The site posed a problem of mixed chemistry. A binder had to pair with the backbone of an exposed strand, cover the aromatic and aliphatic side chains beside it, and accommodate both acidic and basic groups nearby. The target was a YhcH/YjgK/YiaL family protein from Dialister, and the binder was a 94-residue minibinder. All structures and outcomes described here were computed predictions, untested by experiment.

Target sequence: MITGDIHHLEAYEKQLPPFISQCLRAVRDFDFASVPDGKYELLGCTMSVESPVTEPEEDRKLEGHKKFIDIQYEIRGEEEWIGVETIFDSPRVVESHEDRDLYFFASHKEKESKVYFTEGRFAVFFPEDLHRPLCQGKQGKEILRKAVMKVPVDKVR

Starting binder: GRRRGERAALAVRLRHRGRDFYVIFFTRRDPDVLERLAERLVRRFRRRFGDDIEPDTEPFPSPEAAAAGLANPLQIPRDYVTEESLDRAVESYA

The two are predicted to dock like this:
């Protein structure tokens, strides 16, 4: 997992796979304010722009992907956090949706890392980085605006 | 940046066997390129599904105006389009 500030990508670029850096530059330069929520195609990748609501952490599922890398970008938000667990802790698979490249896991909450997201934050979740997004902060439920770009693993690895 | 430019959009309806698929191309720069993108997309659909594709295009002043009232359009910014973007649009219909 790599997380950082979209407005200072130059600080991360030498540490990132080149195509991931290209995708992050596309996200940085994308004028989200001038476009509606919906499904987009950029650089041969699907990017979803949505306005989800955060929920109590116990209502959020731990998820992972095998064929795609997630780039998540906080367009607007103050208190979202994302739970992160490594697949190498061998969490039990509780649901499988192979046709959607989506798997849900039983969380080992005591092994979780919390990643707090505010406006301008990005994260790159590799297949090894299981994530539990949309967890609410101390102020309760919050309407966010988020971009999620799905990058095929075979473009990177 | 905060550069303000009117975003031109082109809505492409691809009708095939009574099913509609919508793609919206948009740009802040040269809107003439959007028609060429639509032609390339139509050629790809015809290559995959034959000549019973009924394309239609309609220009709009913005991607928001183009998306209004359309069911689940796929939206493609001109600045980031690739040949693969067009192939993936065809796969999204299939």
């Amino acid at each position: 997992m790599i997380t950082g500030d979209i407005h200072h990508l130059e600080a991360y670029e030498k540490q990132l796979p080149p195509f991931i850096s290209q995708c992050l530059r596309a996200v940085r330069d994308f004028d989200f304010a001038s476009v509606p929520d919906g499904k987009y195609e950029l650089l041969g990748c699907t990017m979803s722009v949505e306005s989800p609501v955060t929920e109590p952490e116990e209502d959020r599922k731990l998820e992972g992907h095998k064929k795609f890398i997630d780039i998540q970008y906080e367009i607007r938000g103050e208190e979202e956090w994302i739970g992160v667990e490594t697949i190498f802790d061998s969490p039990r698979v509780v649901e499988s949706h192979e046709d959607r490249d989506l798997y849900f896991f039983a969380s080992h909450k005591e092994k979780e890392s919390k990643v707090y997201f505010t406006e301008g934050r990005f994260a790159v979740f590799f297949p090894e980085d299981l994530h539990r997004p949309l967890c609410q902060g101390k102020q309760g439920k919050e309407i966010l605006r988020k971009a999620v770009m799905k990058v095929p693993v075979d473009k990177v690895r | 940046g905060r550069r303000r430019g009117e975003r031109a959009a082109l809505a492409v309806r691809l009708r095939h066997r009574g099913r509609d698929f919508y793609v919206i191309f948009f740009t802040r720069r040269d809107p003439d390129v959007l028609e060429r993108l639509a032609e390339r997309l139509v050629r790809r659909f015809r290559r995959r599904f034959g000549d019973d594709i009924e394309p239609d295009t309609e220009p709009f002043p913005s991607p928001e105006a183009a998306a209004a009232g359309l069911a689940n359009p796929l939206q493609i910014p001109r600045d980031y389009v690739t040949e693969e973007s067009l192939d993936r649009a065809v796969e999204s219909y299939a």

In the starting model, Q75 on the binder's fourth strand made backbone hydrogen bonds with target K39 and E41. Binder F26, P77 and Y80 covered a hydrophobic surface formed by target A26, F30, V35, Y40, L42 and L43. From the binder's third helix, E84 and R88 formed salt bridges with target K155 and E41, respectively. Each variant carried one binder substitution and was compared with its parent, the best design at that point.

After Q to R at position 75, the binder showed a large predicted loss in affinity relative to the parent. Besides pairing through its backbone, the glutamine had rested against target Y40. Arginine could in principle make the same backbone bonds, so its charged side chain was the likelier cause, but the variant gave no reliable bound structure in which to check this.

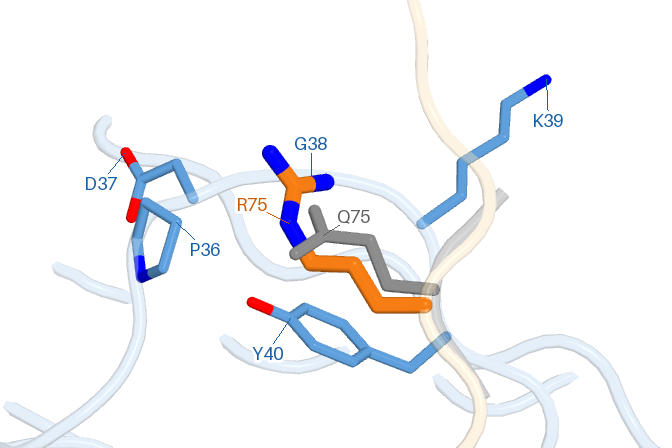
Q to R at binder position 75, with the old side chain in gray, the new one in orange and target P36 through Y40 in blue. Only one of the repeated predictions is pictured each time, with dashes for its possible hydrogen bonds; a bond that most other predictions lack is treated as absent in the text.

E to H at position 84 appeared strongly detrimental to modelled binding. The glutamate had lain against target G44 while pairing with target K155. Histidine, bulkier and mostly neutral, could not be expected to keep that salt bridge, although the complex was too uncertain to show what it did instead.

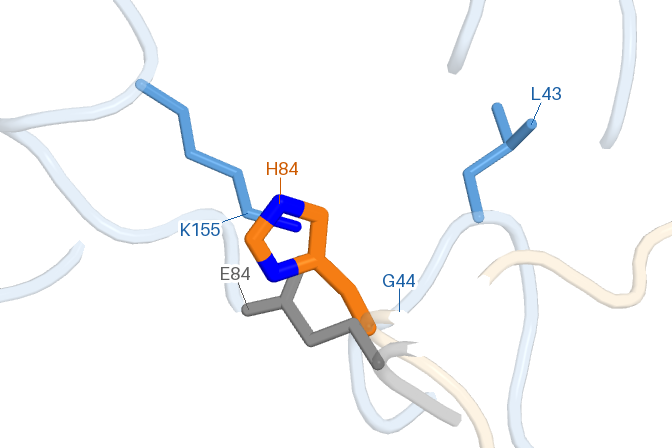
E to H at binder position 84, with target L43, G44 and K155.

I to H at position 76 was expected to lower affinity for the target sharply. This fourth-strand isoleucine had only grazed target E41, and the variant could not be placed reliably, so the contacts did not explain the loss. A β-branched hydrophobic residue may have been needed to support the strand itself.

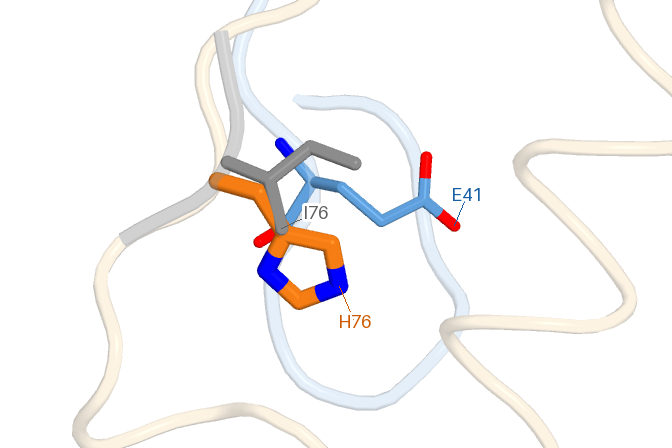
I to H at binder position 76, beside target E41.

Against the parent, S to G at position 92 was predicted to bind far worse. The serine, in the third helix, had made only marginal contact with target K39, and no dependable complex emerged with glycine. Because glycine tends to destabilize helices, an effect on the binder's own structure was plausible.

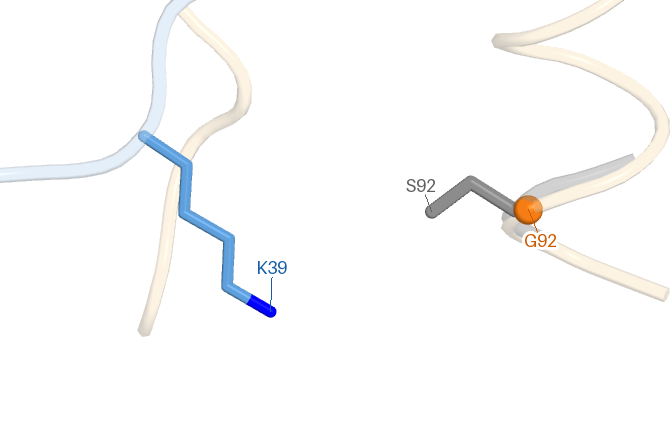
S to G at binder position 92, beside target K39.

Computed affinity following L to Q at position 74 turned out much lower. From the fourth strand, the leucine had packed against target K39 and E41, both of which have hydrocarbon stems beneath their charged tips. A polar amide probably suited those stems less well, though the variant's binding mode remained unresolved.

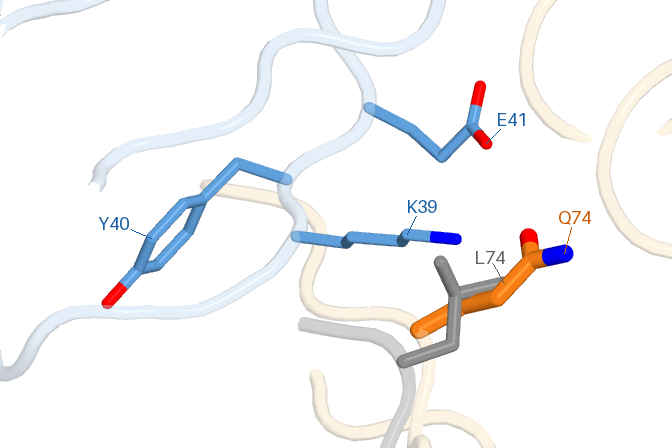
L to Q at binder position 74, with target K39, Y40 and E41.

For R to Y at position 88, the predicted verdict was detrimental. Along with its salt bridge to target E41, the arginine had packed against target E41 and G44 and donated hydrogen bonds to target T46 and the G44 backbone. No trustworthy pose was obtained with tyrosine, whose neutral ring and single hydroxyl seemed unlikely to replace that network.

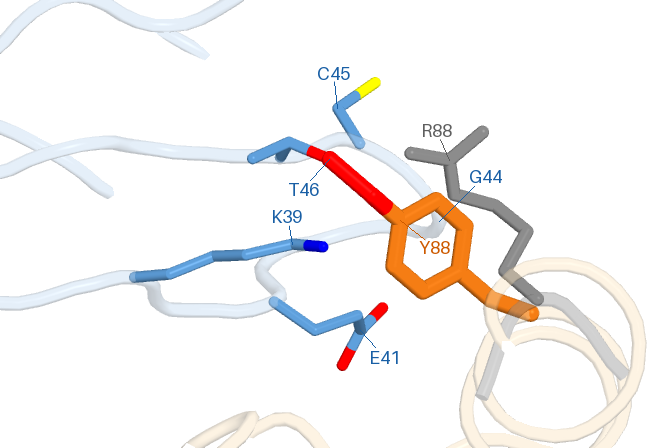
R to Y at binder position 88, with target K39, E41, G44, C45 and T46.

After E to Q at position 84, the binder lost predicted affinity relative to the parent. The salt bridge to target K155 became a hydrogen bond, and the packing on target G44 disappeared. Elsewhere, binder R28 gained a salt bridge to target D31 and binder Q75 a hydrogen bond to target Y40, while hydrogen bonds from binder R7 to target S34 and binder R88 to the target G44 backbone were lost. Taken with the histidine result, this suggested that the negative charge at position 84 mattered.

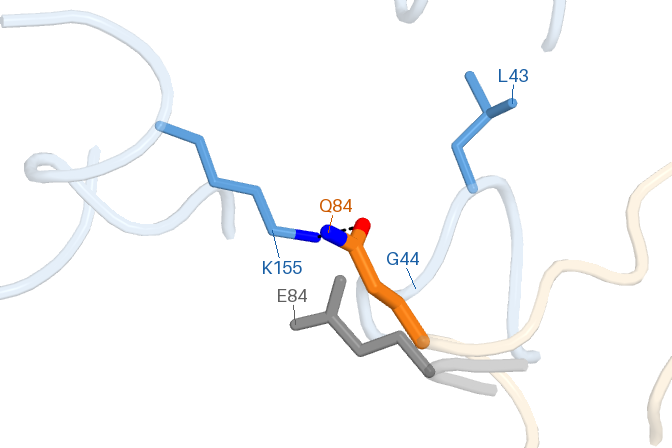
E to Q at binder position 84, with target L43, G44 and K155.

Q to V at position 75 appeared very harmful to predicted binding. The parent's strand pairing and contact with target Y40 gave way to an uncertain arrangement. Valine generally favors strands, so strand propensity alone seemed insufficient here, and its short side chain may have failed to reach across the target tyrosine.

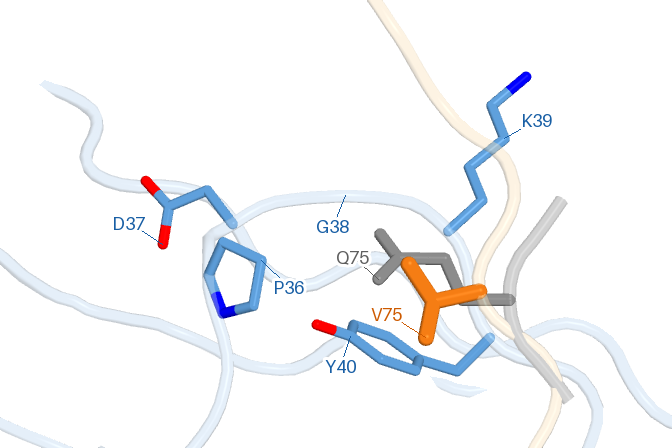
Q to V at binder position 75, with target P36 through Y40.

E to D at position 64 was expected to weaken binding greatly. The glutamate, in the second helix, had leaned on target P36, whereas the aspartate variant had no well-defined placement. Since the charge was unchanged, shorter reach or aspartate's poorer fit in helices offered possible explanations.

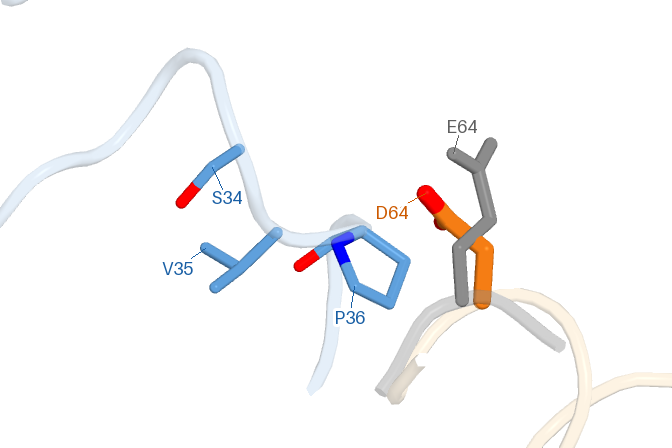
E to D at binder position 64, with target S34, V35 and P36.

Compared with the parent, E to R at position 64 was predicted to bind far better. Arginine kept the contact with target P36, added packing on target V35 and hydrogen-bonded to the backbone of target A33 and V35. Backbone carbonyls in a loop can accept hydrogen bonds from a guanidinium group, whereas a carboxylate has none to donate, which probably accounted for much of the gain. Binder R28 also formed a salt bridge with target D31, and binder Q75 a hydrogen bond with target Y40. This variant replaced the starting design as the parent.

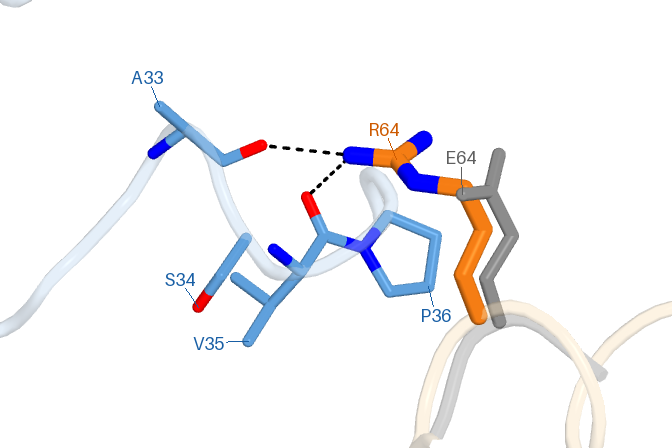
E to R at binder position 64, with target A33, S34, V35 and P36.

Modelled affinity following P to E at position 77 turned out far lower. The fourth-strand proline had sat against target F30 and L42, and its replacement left no credible bound pose. Glutamate would have brought a charge to that hydrophobic patch and removed proline's backbone restraint, and either could have been costly.

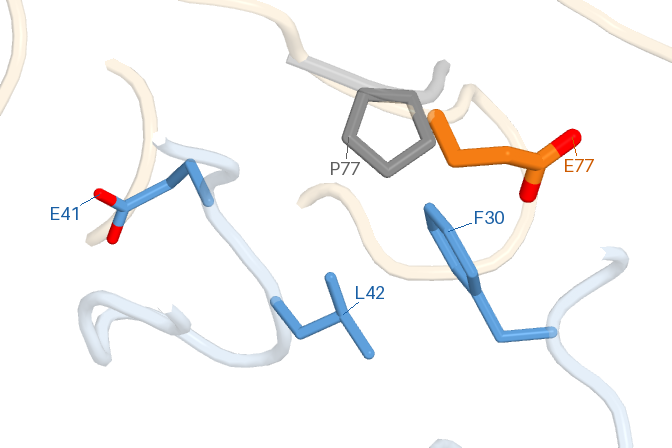
P to E at binder position 77, with target F30, E41 and L42.

The variant with R to W at position 28 was judged detrimental to predicted binding. This loop residue exchanged its salt bridge with target D31 for packing on target F30 and D31 and a hydrogen bond to target S34. Binder Y80 also lost its packing against target L43. The new aromatic contacts apparently did not repay what had been given up.

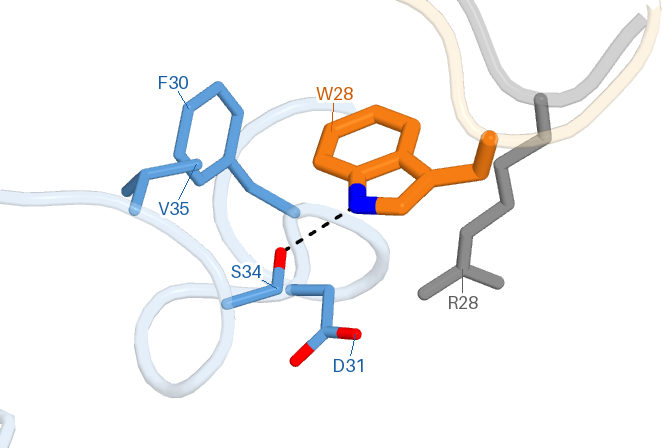
R to W at binder position 28, with target F30, D31, S34 and V35.

After R to W at position 64, the binder showed a steep fall in computed affinity. The arginine had bonded to the backbone of target A33 and V35, while the tryptophan variant could not be positioned with confidence. A rigid indole with one donor was presumably a poor substitute for a flexible side chain with several, which argued against size alone as the source of arginine's advantage.

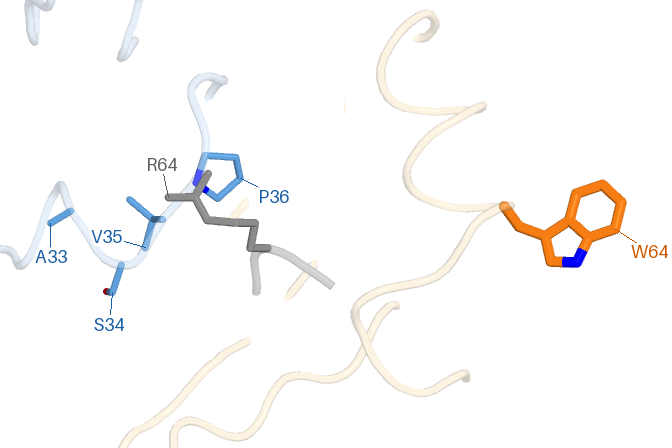
R to W at binder position 64, with the variant laid onto the parent's pose beside target A33 through P36.

R to L at position 7 appeared beneficial to modelled binding. In the parent, this loop arginine had only brushed target D31 and S34, whereas leucine packed against S34. A compact nonpolar contact may have been worth more than a flexible charge without a firm partner. L7 was carried forward alongside R64.

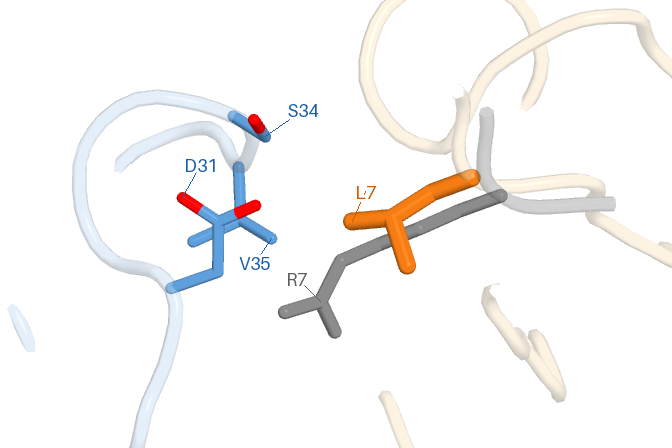
R to L at binder position 7, with target D31, S34 and V35.

Q to F at position 75 was expected to raise affinity for the target. Phenylalanine preserved the backbone bonds to target K39 and E41 and the packing on target Y40, giving up the hydrogen bond to that tyrosine but reaching target P36. Binder R88 gained contact with target C45, and binder S85 lost contact with target E41. Aromatic rings pack well against both proline and tyrosine, and this broad, neutral surface probably supplied what valine and arginine had lacked. F75 joined L7 and R64 in the new parent.

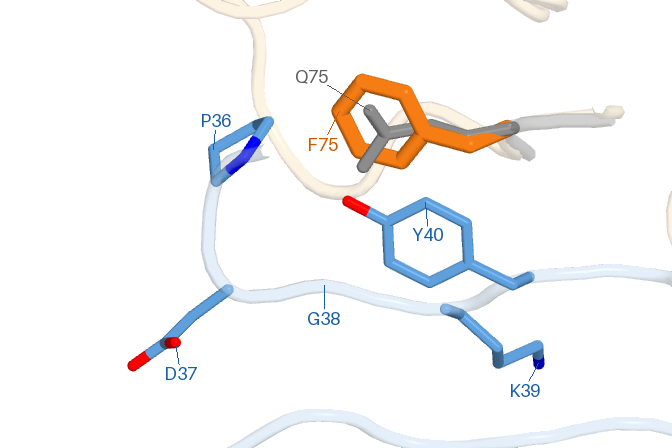
Q to F at binder position 75, with target P36 through Y40.

Set against that parent, P to E at position 63 was predicted to be much worse. The second-helix proline had packed on target V35 and P36, but glutamate made no consistent contact with the target. Neighboring binder R64 lost its bond to the target V35 backbone and its packing on target P36, and binder P77 came away from target F30. A new hydrogen bond from binder R28 to target S34 and packing of binder F75 on target K39 did not appear to compensate.

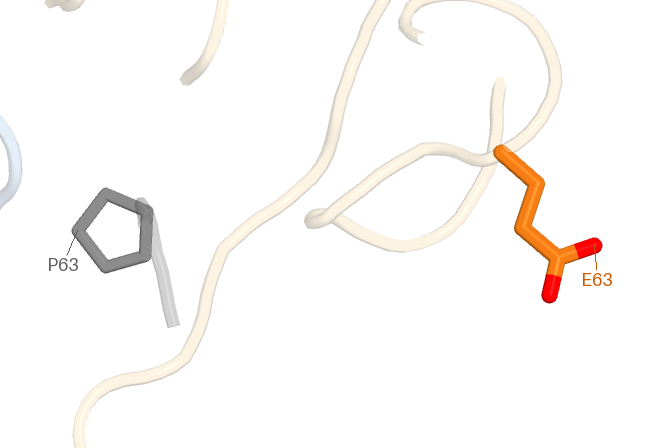
P to E at binder position 63, with the parent laid onto the variant's pose and no target residue near enough to draw.

Predicted affinity following P to L at position 63 turned out lower. Leucine retained the contacts with target V35 and P36, yet binder R64 again lost its bond to the V35 backbone and its packing on P36. Together, the substitutions at this position suggested two roles for proline: a nonpolar contact, which leucine could imitate, and a backbone geometry that positioned R64, which neither replacement preserved.

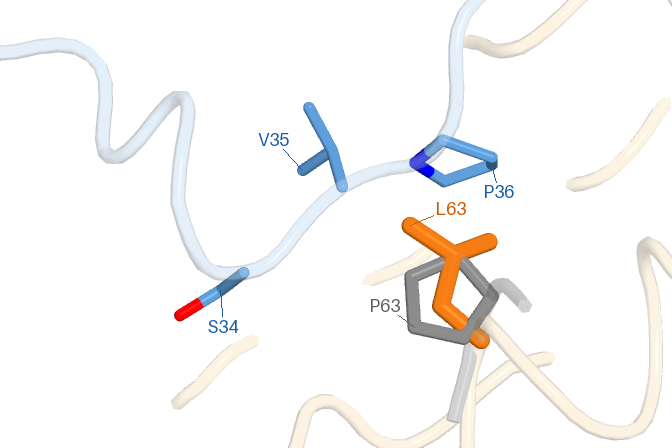
P to L at binder position 63, with target S34, V35 and P36.

For F to R at position 75, the computed verdict was strongly detrimental. Arginine maintained the backbone bonds to target K39 and E41 and still touched target Y40, but no longer covered target P36. Packing of binder P63 on target V35 and of binder R88 on target C45 was also lost, while binder T82 gained contact with target L43. With the strand pairing intact, the result pointed to the side chain, and it agreed with the earlier poor showing of arginine here.

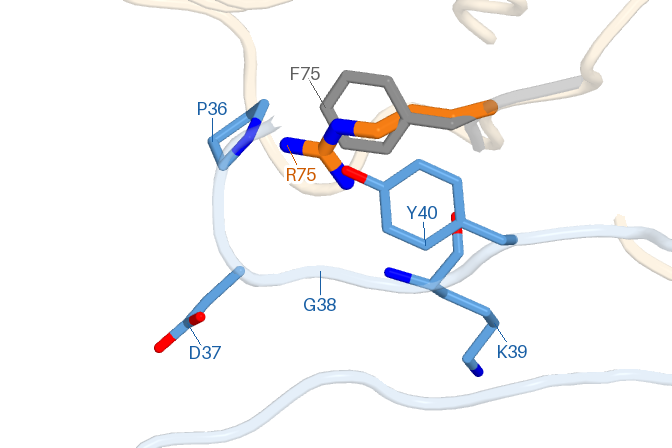
F to R at binder position 75, with target P36 through Y40.

The best design overall combined R to L at position 7, E to R at position 64 and Q to F at position 75. It was predicted to bind far better than the starting binder, and its interface was modelled with confidence.

Final binder: GRRRGELAALAVRLRHRGRDFYVIFFTRRDPDVLERLAERLVRRFRRRFGDDIEPDTEPFPSPRAAAAGLANPLFIPRDYVTEESLDRAVESYA

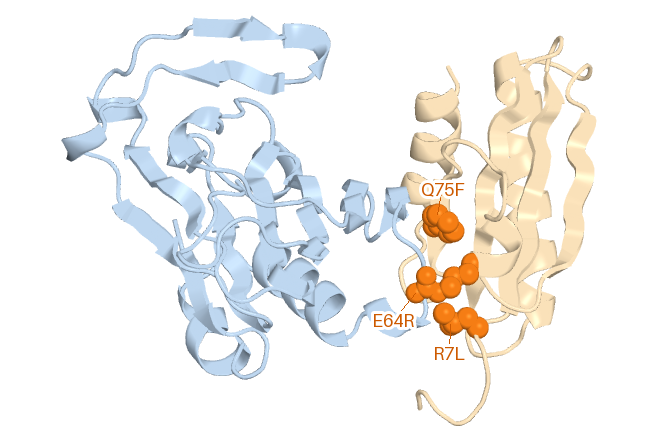
The whole final complex, with the target in pale blue, the binder in pale orange and the side chains that differ from the start as orange spheres.

The predictions favored a binder that paired its backbone with target K39 and E41 and surrounded that pairing with nonpolar side chains. On the binder, this meant an aromatic ring at position 75 against target P36 and Y40, leucine at 74 along target K39 and E41, and proline at 77 on target F30. Binder F26 and Y80 completed the hydrophobic cover, although neither was varied. The target loop around V35 was best served by arginine at binder position 64, donating hydrogen bonds to the backbone despite the nearby positive charge of target R145, with proline at 63 beside it and leucine at 7 against target S34. Around this core, the models preferred complementary charges: binder R28 with target D31, binder E84 with target K155, and binder R88 with target E41.

The same predictions argued against trading those salt bridges for neutral or aromatic contacts, putting charge at binder positions 63, 75 or 77, making position 74 polar, or using a short side chain at 64 or 75. Tryptophan at 64 was also disfavored. Binder I76 and S92 were best left in place, since the replacement tried at each carried a large predicted cost even though both residues scarcely met the target.